The target was an NAD-dependent epimerase/dehydratase domain-containing protein from ecological metagenomes.

Target sequence: MPIKEDVRRNHGTPYALQKLIGEQYVCMYATLYGVPGISLIYSNVFGTRRQTEKGAYPNVLAAFSKQKKELGRLLITGDGEQTRDFIHVYDVVDANLKAALSDVGDGSVLNISSGRQTSINAIAGFFDCPVDYIEPRPGEARHLVLDPTKARDILGWSCKISLEKGIKLYFSS

Starting nanobody, numbered sequentially along the chain: EVQLVESGGGVVQPGGSLRLSCVASRIDFRFNVMAWYRQTPGNQRDWLATISLGGYGNYADSVKGRFTVSRDNAKNTVYLQMNSLRPEDTALYYCRDKVDGYWGQGTLVTVSS

In silico complex, binder last:
């Protein structure tokens, strides 16, 4: 189920999310971006290879690119059917522009995400190399997908870059 | 509209083999990561295998060594070769487009003596 912004406040979710982000192999991360009165939480952001490798937290695309180059194979924890939310950097830039131009100034918190579930096996399939399945990490969430509805309602923002287009842009960089 | 159509299911004795096919229409098969799943009554669909864009297969432990996934991009078709079948392999088998999440209708495989 997509995660709504308020879950973190009511159920100990912020602590659980911080713990998941601290894991070595994270497909989603939260980043607060400061615009007066609006906070943006990103799902797993990707862009060009350089942009993706320079992110605040490594994501699976950057990890898989390194593994393919160095090992000739990809390492997946568990069965690879866990899902994450991937959003292209162009959609994140659009959200930041809309937030900067907005008059909303009361501490609103908005998920900036695609809202789509993408399995790690699907991501691995784009790298076209062998995969080894390794021990699952304790406490690894099966599905981590953010609900972007509030960003649509407040900013008129929605995700425009499909996974296919975003992945094509990633590999052509 | 994307359509995925599985075929090749049937009844087979333990130790036998079947080859399933999944024909895809109205998708860019060259940019398509495909997978096979199966479902027994009352349970969720279990992932079996994924095939990469260029044809690398990756498998669940339960079927590794017995099942082989392959693809023919010219025919927009993925295959699942199932060998050494067991009664526990009796299920409805689905193919899936892992990019957009489309499912086929399923083809029934029954393994019984």
């Amino acid at each position: 189920m997509p995660i709504k912004e308020d879950v973190r406040r009511n159920h100990g979710t912020p602590y659980a999310l911080q713990k998941l982000i601290g894991e070595q192999y994270v497909c989603m991360y939260a980043t607060l971006y400061g615009v007066p009165g609006i906070s943006l939480i990103y799902s797993n952001v990707f862009g060009t290879r350089r942009q993706t490798e320079k992110g605040a937290y490594p994501n699976v695309l950057a990890a898989f690119s390194k593994q393919k180059k160095e090992l000739g194979r990809l390492l997946i924890t568990g069965d690879g059917e866990q899902t994450r939310d991937f959003i292209h950097v162009y959609d994140v830039v659009d959200a930041n522009l809309k937030a900067a131009l907005s008059d909303v100034g009361d501490g609103s918190v908005l998920n900036i995400s695609s809202g789509r579930q993408t399995s790690i096996n699907a991501i691995a399939g784009f790298f076209d190399c062998p995969v080894d399945y390794i021990e699952p990490r304790p406490g690894e969430a099966r599905h981590l997908v953010l609900d972007p509805t509030k960003a649509r309602d407040i900013l008129g923002w929605s995700c425009k870059i499909s996974l296919e287009k975003g992945i094509k842009l990633y590999f052509s960089s | 509209e994307v359509q995925l159509v599985e075929s090749g299911g049937g009844v087979v004795q333990p130790g036998g083999s079947l080859r399933l096919s999944c024909v895809a229409s109205r998708i860019d098969f060259r940019f398509n990561v495909m997978a096979w799943y199966r479902q027994t009554p009352g349970n969720q669909r279990d992932w079996l295998a994924t095939i990469s864009l260029g044809g690398y297969g990756n498998y669940a432990d339960s079927v590794k060594g017995r099942f082989t996934v392959s693809r023919d991009n010219a025919k927009n078709t993925v295959y699942l070769q199932m060998n050494s079948l067991r009664p526990e392999d009796t299920a409805l088998y689905y193919c899936r487009d892992k990019v957009d999440g489309y499912w086929g209708q399923g083809t029934l495989v029954t393994v019984s003596s």

All structures and mutation effects described here were computed, and none was measured by experiment.

Round 1 made F31R/S52R in the starting nanobody, the first template. Binder F31 in CDR1 had rested against target F126, E164, I167 and K168, while S52 in CDR2 lay against target G125 and hydrogen-bonded to D128. Flag on F31R/S52R: a large predicted affinity loss. The variant could not be placed reliably on the target. Long, charged side chains may have suited neither the partly hydrophobic patch nor the close fit at serine.

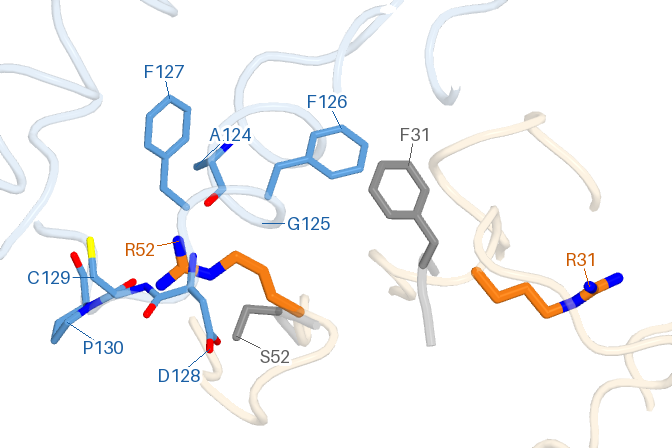
F31R/S52R laid onto the template's pose near target G125, F126 and D128, with old side chains gray, new ones orange and target residues blue. In every panel, a dashed line is a polar contact in that particular model; a bond that most other predictions lack is treated as absent in the text.

Round 2 tried F31Y/S52D at the same two contact points. In terms of predicted binding, the pair made the binder far inferior to the template. No dependable pose emerged. Aspartate would have put a negative charge beside target D128, a plausible cause, although the tyrosine was not tested separately.

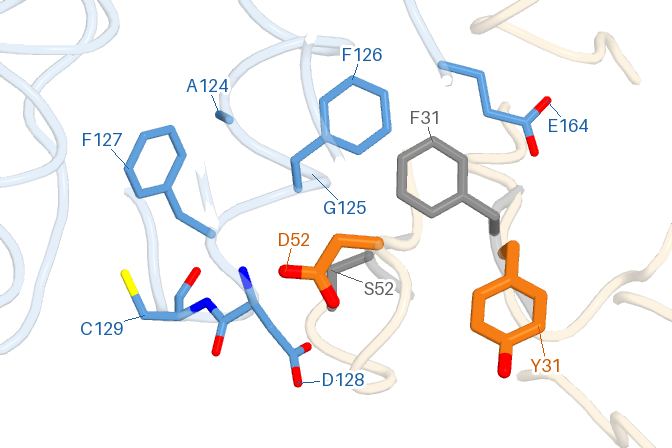
F31Y/S52D laid onto the template's pose near target G125, F126, D128 and E164.

Round 3 introduced V33M/T50Y. Binder V33 in CDR1 had leaned on target G125 and F126, and T50 in CDR2 only grazed target N121. Computed binding strength seemed much lower than the template's. The binding geometry became uncertain, perhaps because the larger side chains lacked room against the target helix.

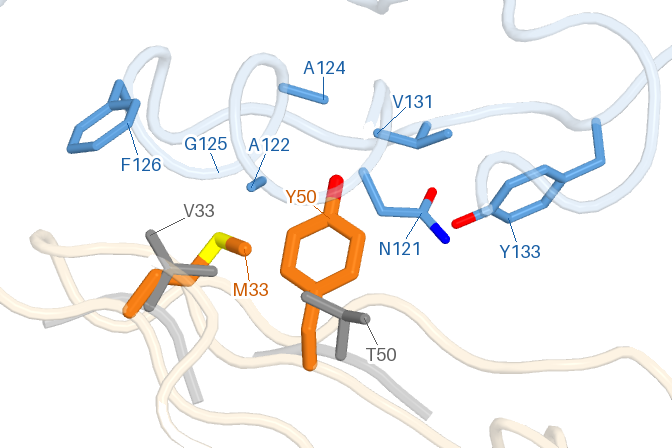
V33M/T50Y near target N121, G125 and F126.

Round 4 made N32S/G101Q, in CDR1 and CDR3 respectively, where neither original residue had kept lasting contact with the target. Flag on N32S/G101Q: a predicted affinity gain. Binder S32 stayed out of contact, while Q101 hydrogen-bonded to the backbone of target Q117. Glutamine's reach and polar tip probably extended the interface, though an indirect contribution from serine remained possible. Both mutations entered the template.

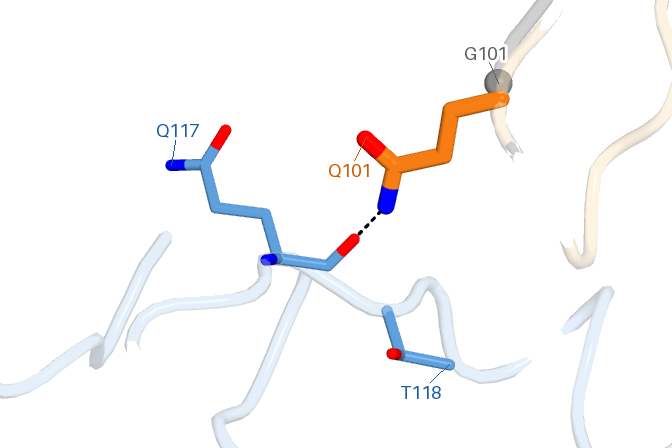
G101Q beside target Q117 and T118.

Round 5 tested S52G/G55N in CDR2. Binder S52 had supplied a hydrogen bond to target D128, a residue that binder G55 merely brushed. The pair was predicted to leave the binder inferior to the template. G52 retained only a faint contact with target G125, and N55 engaged D128 no more than glycine had. Losing the serine hydroxyl was the likeliest cost.

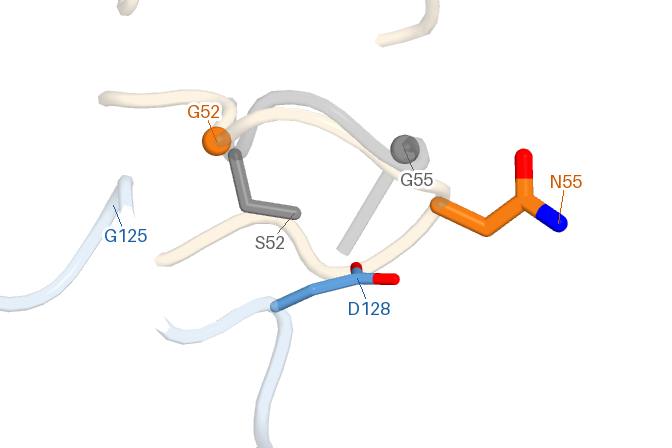
S52G/G55N beside target G125 and D128.

Round 6 combined F31Y/D100W. Binder F31 had covered the patch around target F126 and I167, and D100 in CDR3 sat near the similarly charged target E164. Predicted binding strength was far below the template's. The complex had no trustworthy pose. Removing a likely repulsion did not suffice, possibly because tryptophan was too bulky or the tyrosine hydroxyl disturbed the patch.

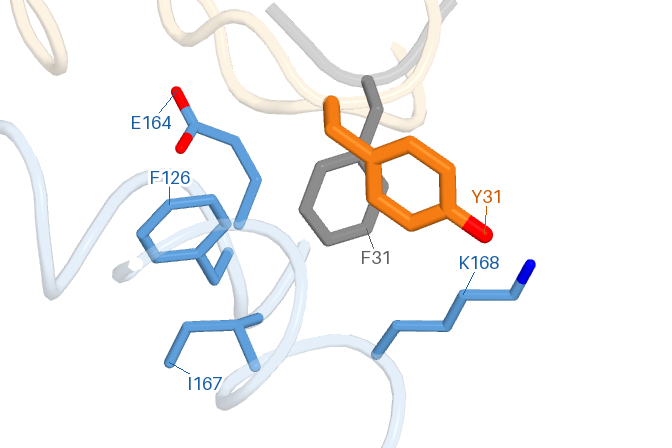
F31Y beside target F126, E164, I167 and K168.

Round 7 paired S52N/D100Y, replacing the binder's serine partner for target D128 and its aspartate near target E164. Flag on S52N/D100Y: a large computed affinity loss. The nanobody's placement was unresolved. Every serine replacement had now accompanied a loss, suggesting a need for a small hydroxyl side chain, but a large aromatic at binder position 100 was also suspect.

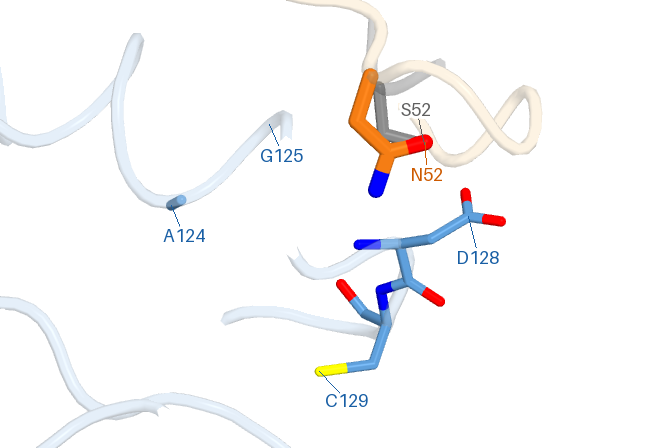
S52N laid onto the template's pose near target G125 and D128.

Round 8 made Y56S/N58L in CDR2. Binder Y56 had lain along target D128, C129 and P130, while N58 hydrogen-bonded to the backbone of target V131 and touched V131 and Y133. For binding the target, the variant was modelled as far inferior to the template. S56 lost steady contact, and L58 touched only V131. Serine was probably too short to cover this stretch, and leucine had no polar group to offer the strand backbone.

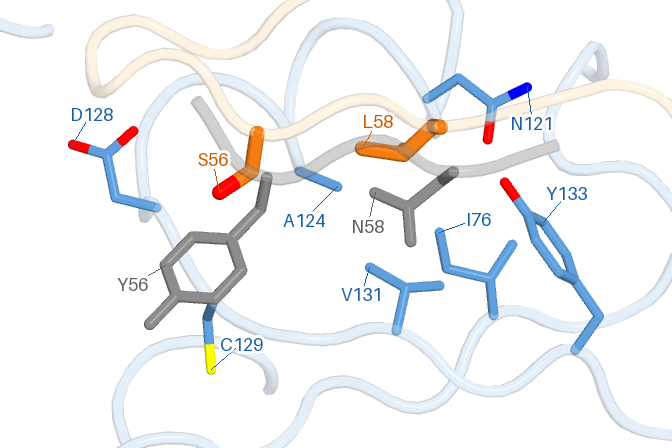
Y56S/N58L near target D128, C129, V131 and Y133.

Round 9 tried R30G/V99T. Binder R30 in CDR1 had made no persistent contact, and V99 in CDR3 touched target F126 and E164. Computed binding strength seemed higher than the template's. G30 remained out of contact, and T99 kept F126 but no longer touched E164. These contacts did not explain the gain. Both mutations were carried forward.

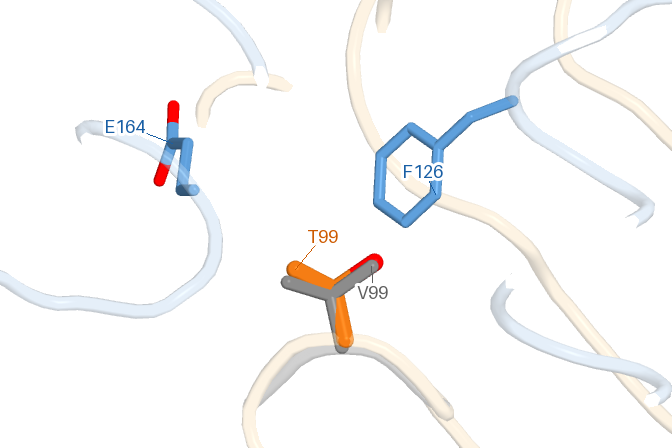
V99T beside target F126 and E164.

Round 10 introduced G54S/N58W. The backbone of binder G54 had hydrogen-bonded to target D128, and N58 sat against target V131 and Y133. Flag on G54S/N58W: a large expected affinity loss. No convincing pose was found. Tryptophan may have crowded the target strand, or serine may have altered the CDR2 turn.

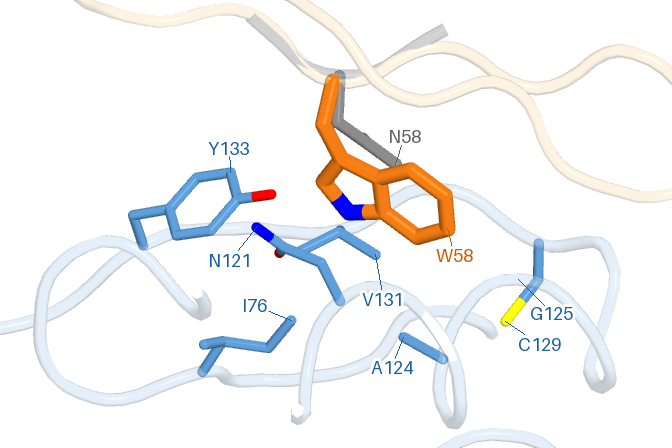
N58W laid onto the template's pose near target N121, V131 and Y133.

Round 11 tested T50K/L53Y. Binder T50 had skimmed target N121, while L53 rested on target F126 and shared a backbone-to-backbone hydrogen bond with G125. In terms of predicted binding, the result was far inferior to the template. Its orientation on the target was unreliable. As in round 3, a larger residue at binder position 50 accompanied the loss, hinting at limited space, though the tyrosine could also have contributed.

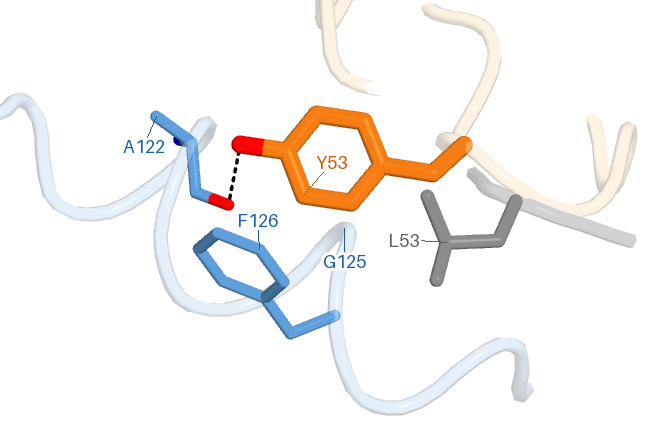
L53Y near target A122, G125 and F126.

Round 12 made L53T/K98L. Binder L53 had contacted target G125 and F126. K98 in CDR3 had formed a salt bridge with target E81, hydrogen-bonded to S119 and touched A122. Predicted binding strength was higher than the template's. T53 kept leucine's contacts and added backbone and side-chain hydrogen bonds to target D128. L98 gave up lysine's polar interactions and settled against target N121 and A122. A firmer hold on D128, nonpolar packing on the helix, or both may have outweighed the lost salt bridge. The pair joined the template.

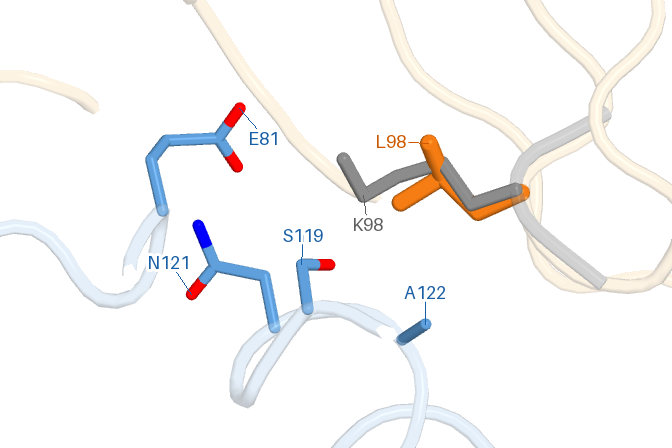
K98L beside target E81, S119, N121 and A122.

Round 13 tried Y56F/N58Q, where the binder's tyrosine had covered target D128 through P130 and its asparagine bonded to the backbone of target V131. Flag on Y56F/N58Q: little predicted effect on affinity. F56 preserved the ring's contacts, and Q58 touched target V131 and Y133 without the hydrogen bond. Neither that bond nor the tyrosine hydroxyl appeared essential while the packing survived. The template was retained.

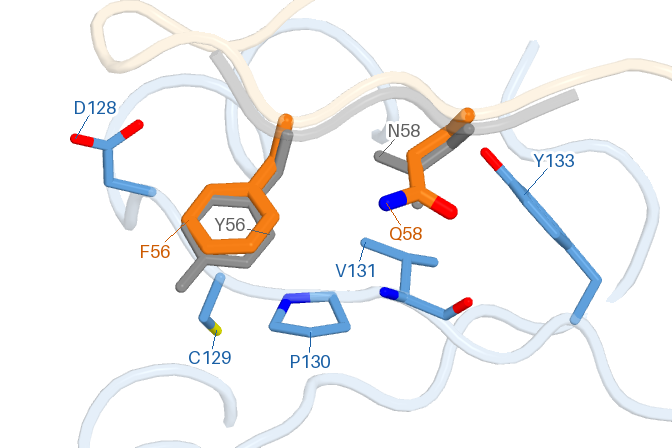
Y56F/N58Q along target D128, C129, P130, V131 and Y133.

Round 14 combined V33I/D100H. Binder V33 had touched target G125 and F126, and D100 still sat near the negative charge of target E164. The pair left the binder on par with the template in predicted binding. I33 kept valine's contacts and H100 hydrogen-bonded to E164, but binder T53 lost its backbone bond to target G125. These changes may have offset each other, and neither mutation was kept.

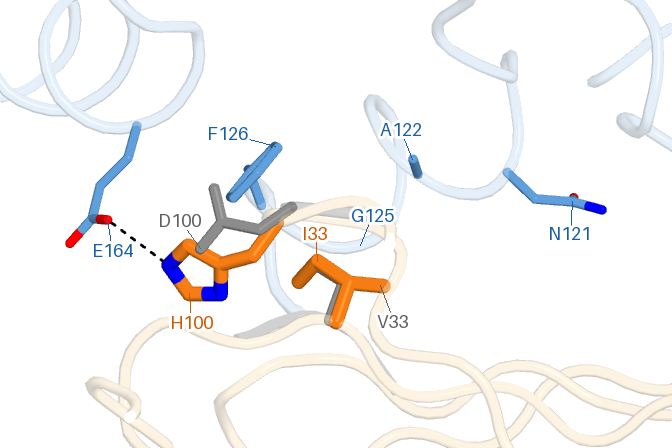
V33I/D100H near target G125, F126 and E164.

Round 15 introduced T53R/L98W. Binder T53 had engaged target G125, F126 and D128, and L98 lay against target N121 and A122. Computed binding strength seemed level with the template's. R53 kept most of threonine's contacts, exchanging the side-chain bond to D128 for one to the F126 backbone. W98 reached target F126, L163 and E164 instead of leucine's partners. Binder T50 closed onto target N121, while T99 left F126 and D100 moved away from E164. Contacts were apparently redistributed without net benefit, and the template stood.

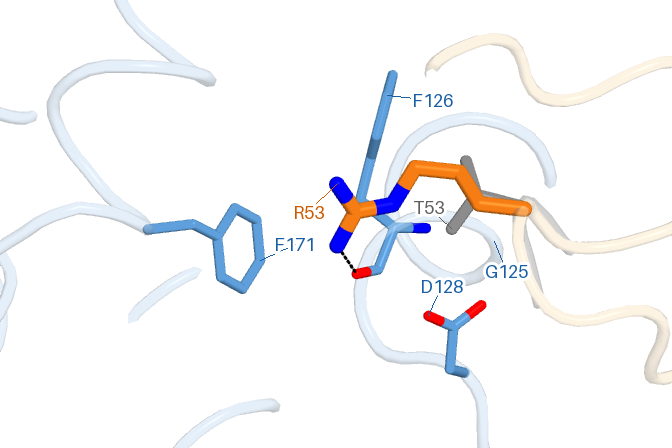
T53R near target G125, F126 and D128.

Round 16 tested F31Y/Y56R. Binder F31 had spanned target F126, E164, I167 and K168, and Y56 covered target D128 through P130. Flag on F31Y/Y56R: affinity predicted to be about unchanged. Y31 touched only K168, and R56 only C129 and P130. Binder G54 also lost its bond to target D128, and N58 its contact with target Y133. The thinner contacts did not explain the even result, and the pair was not adopted. Tolerance of F31Y here shifted suspicion toward S52D and D100W in rounds 2 and 6, although the templates differed.

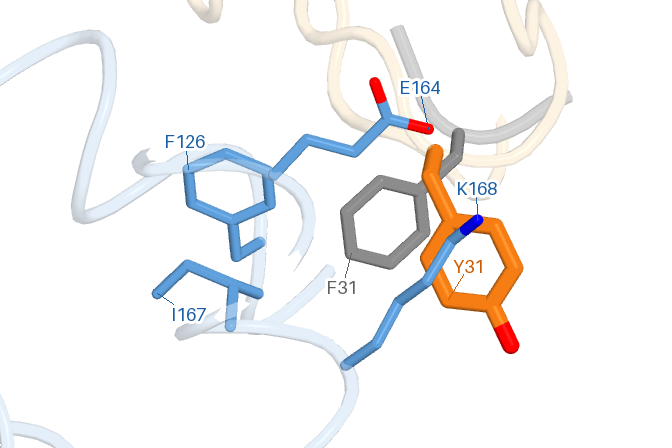
F31Y beside target F126, E164, I167 and K168.

Round 17 made T53P/T99I. Both binder threonines had touched target F126, and T53 also hydrogen-bonded to target G125 and D128. In terms of modelled binding, the variant was inferior to the template. P53 kept only the F126 contact, while I99 touched target A122, F126 and L163. Binder N58 gained a bond to the target C129 backbone and R96 a salt bridge with target E81, but framework W47 lost target E81 and N121, and S52 lost G125. Proline has neither a backbone NH nor a hydroxyl, which probably undid the CDR2 hydrogen bonding.

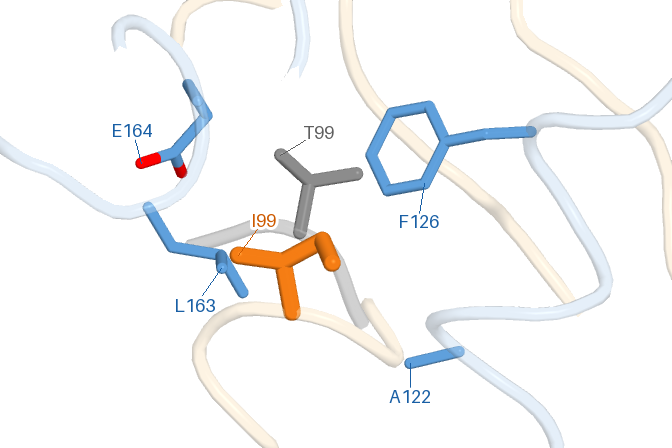
T99I near target A122, F126, L163 and E164.

Round 18 tried G54R/Y56L. Binder G54 had bonded to target D128 through its backbone, and Y56 lay along target D128 through P130. Expected binding strength was level with the template's. R54 rested against D128 without the hydrogen bond, and L56 kept C129 and P130. Covering those residues apparently did not require a ring. The template was unchanged.

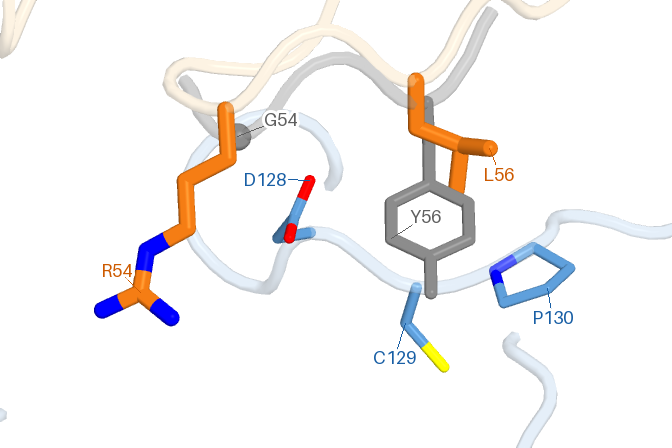
G54R/Y56L beside target D128, C129 and P130.

The best design overall was the round 12 template, carrying R30G/N32S/L53T/K98L/V99T/G101Q. It was predicted to bind far better than the starting nanobody, with a confidently modelled interface.

Final sequence: EVQLVESGGGVVQPGGSLRLSCVASRIDFGFSVMAWYRQTPGNQRDWLATISTGGYGNYADSVKGRFTVSRDNAKNTVYLQMNSLRPEDTALYYCRDLTDQYWGQGTLVTVSS

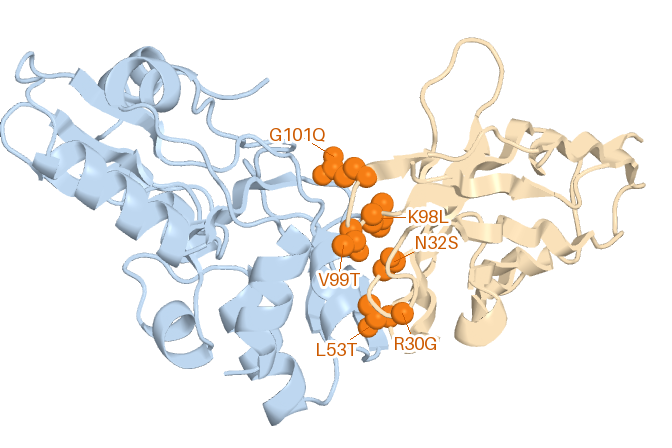
The final complex, with the target pale blue, the binder pale orange and side chains that differ from the start as orange spheres.

The predictions favored a binder that covered target F126 and hydrogen-bonded around G125 and D128, though paired mutations left individual contributions uncertain. In CDR2, that meant serine at 52 and a residue at 53 able to bond through its backbone, with threonine also offering a hydroxyl to target D128. Binder position 56 suited a side chain large enough to cover target C129 and P130, and 58 suited an amide beside target V131 and Y133.

Around target F126, the favored binder residues were phenylalanine at 31, valine or isoleucine at 33, and threonine at 99. Leucine at 98 fitted against target N121 and A122, so lysine's salt bridge appeared dispensable, and glutamine at 101 reached the target Q117 backbone. Framework Y37 and W47 met target E81 but were never varied. Binder D28 and D100 remained near target E164, with D28 also forming a salt bridge to target K168.

The combinations that the predictions disfavored were those that replaced binder S52, enlarged T50, or placed proline at 53, serine at 56, leucine or tryptophan at 58, or tryptophan or tyrosine at 100.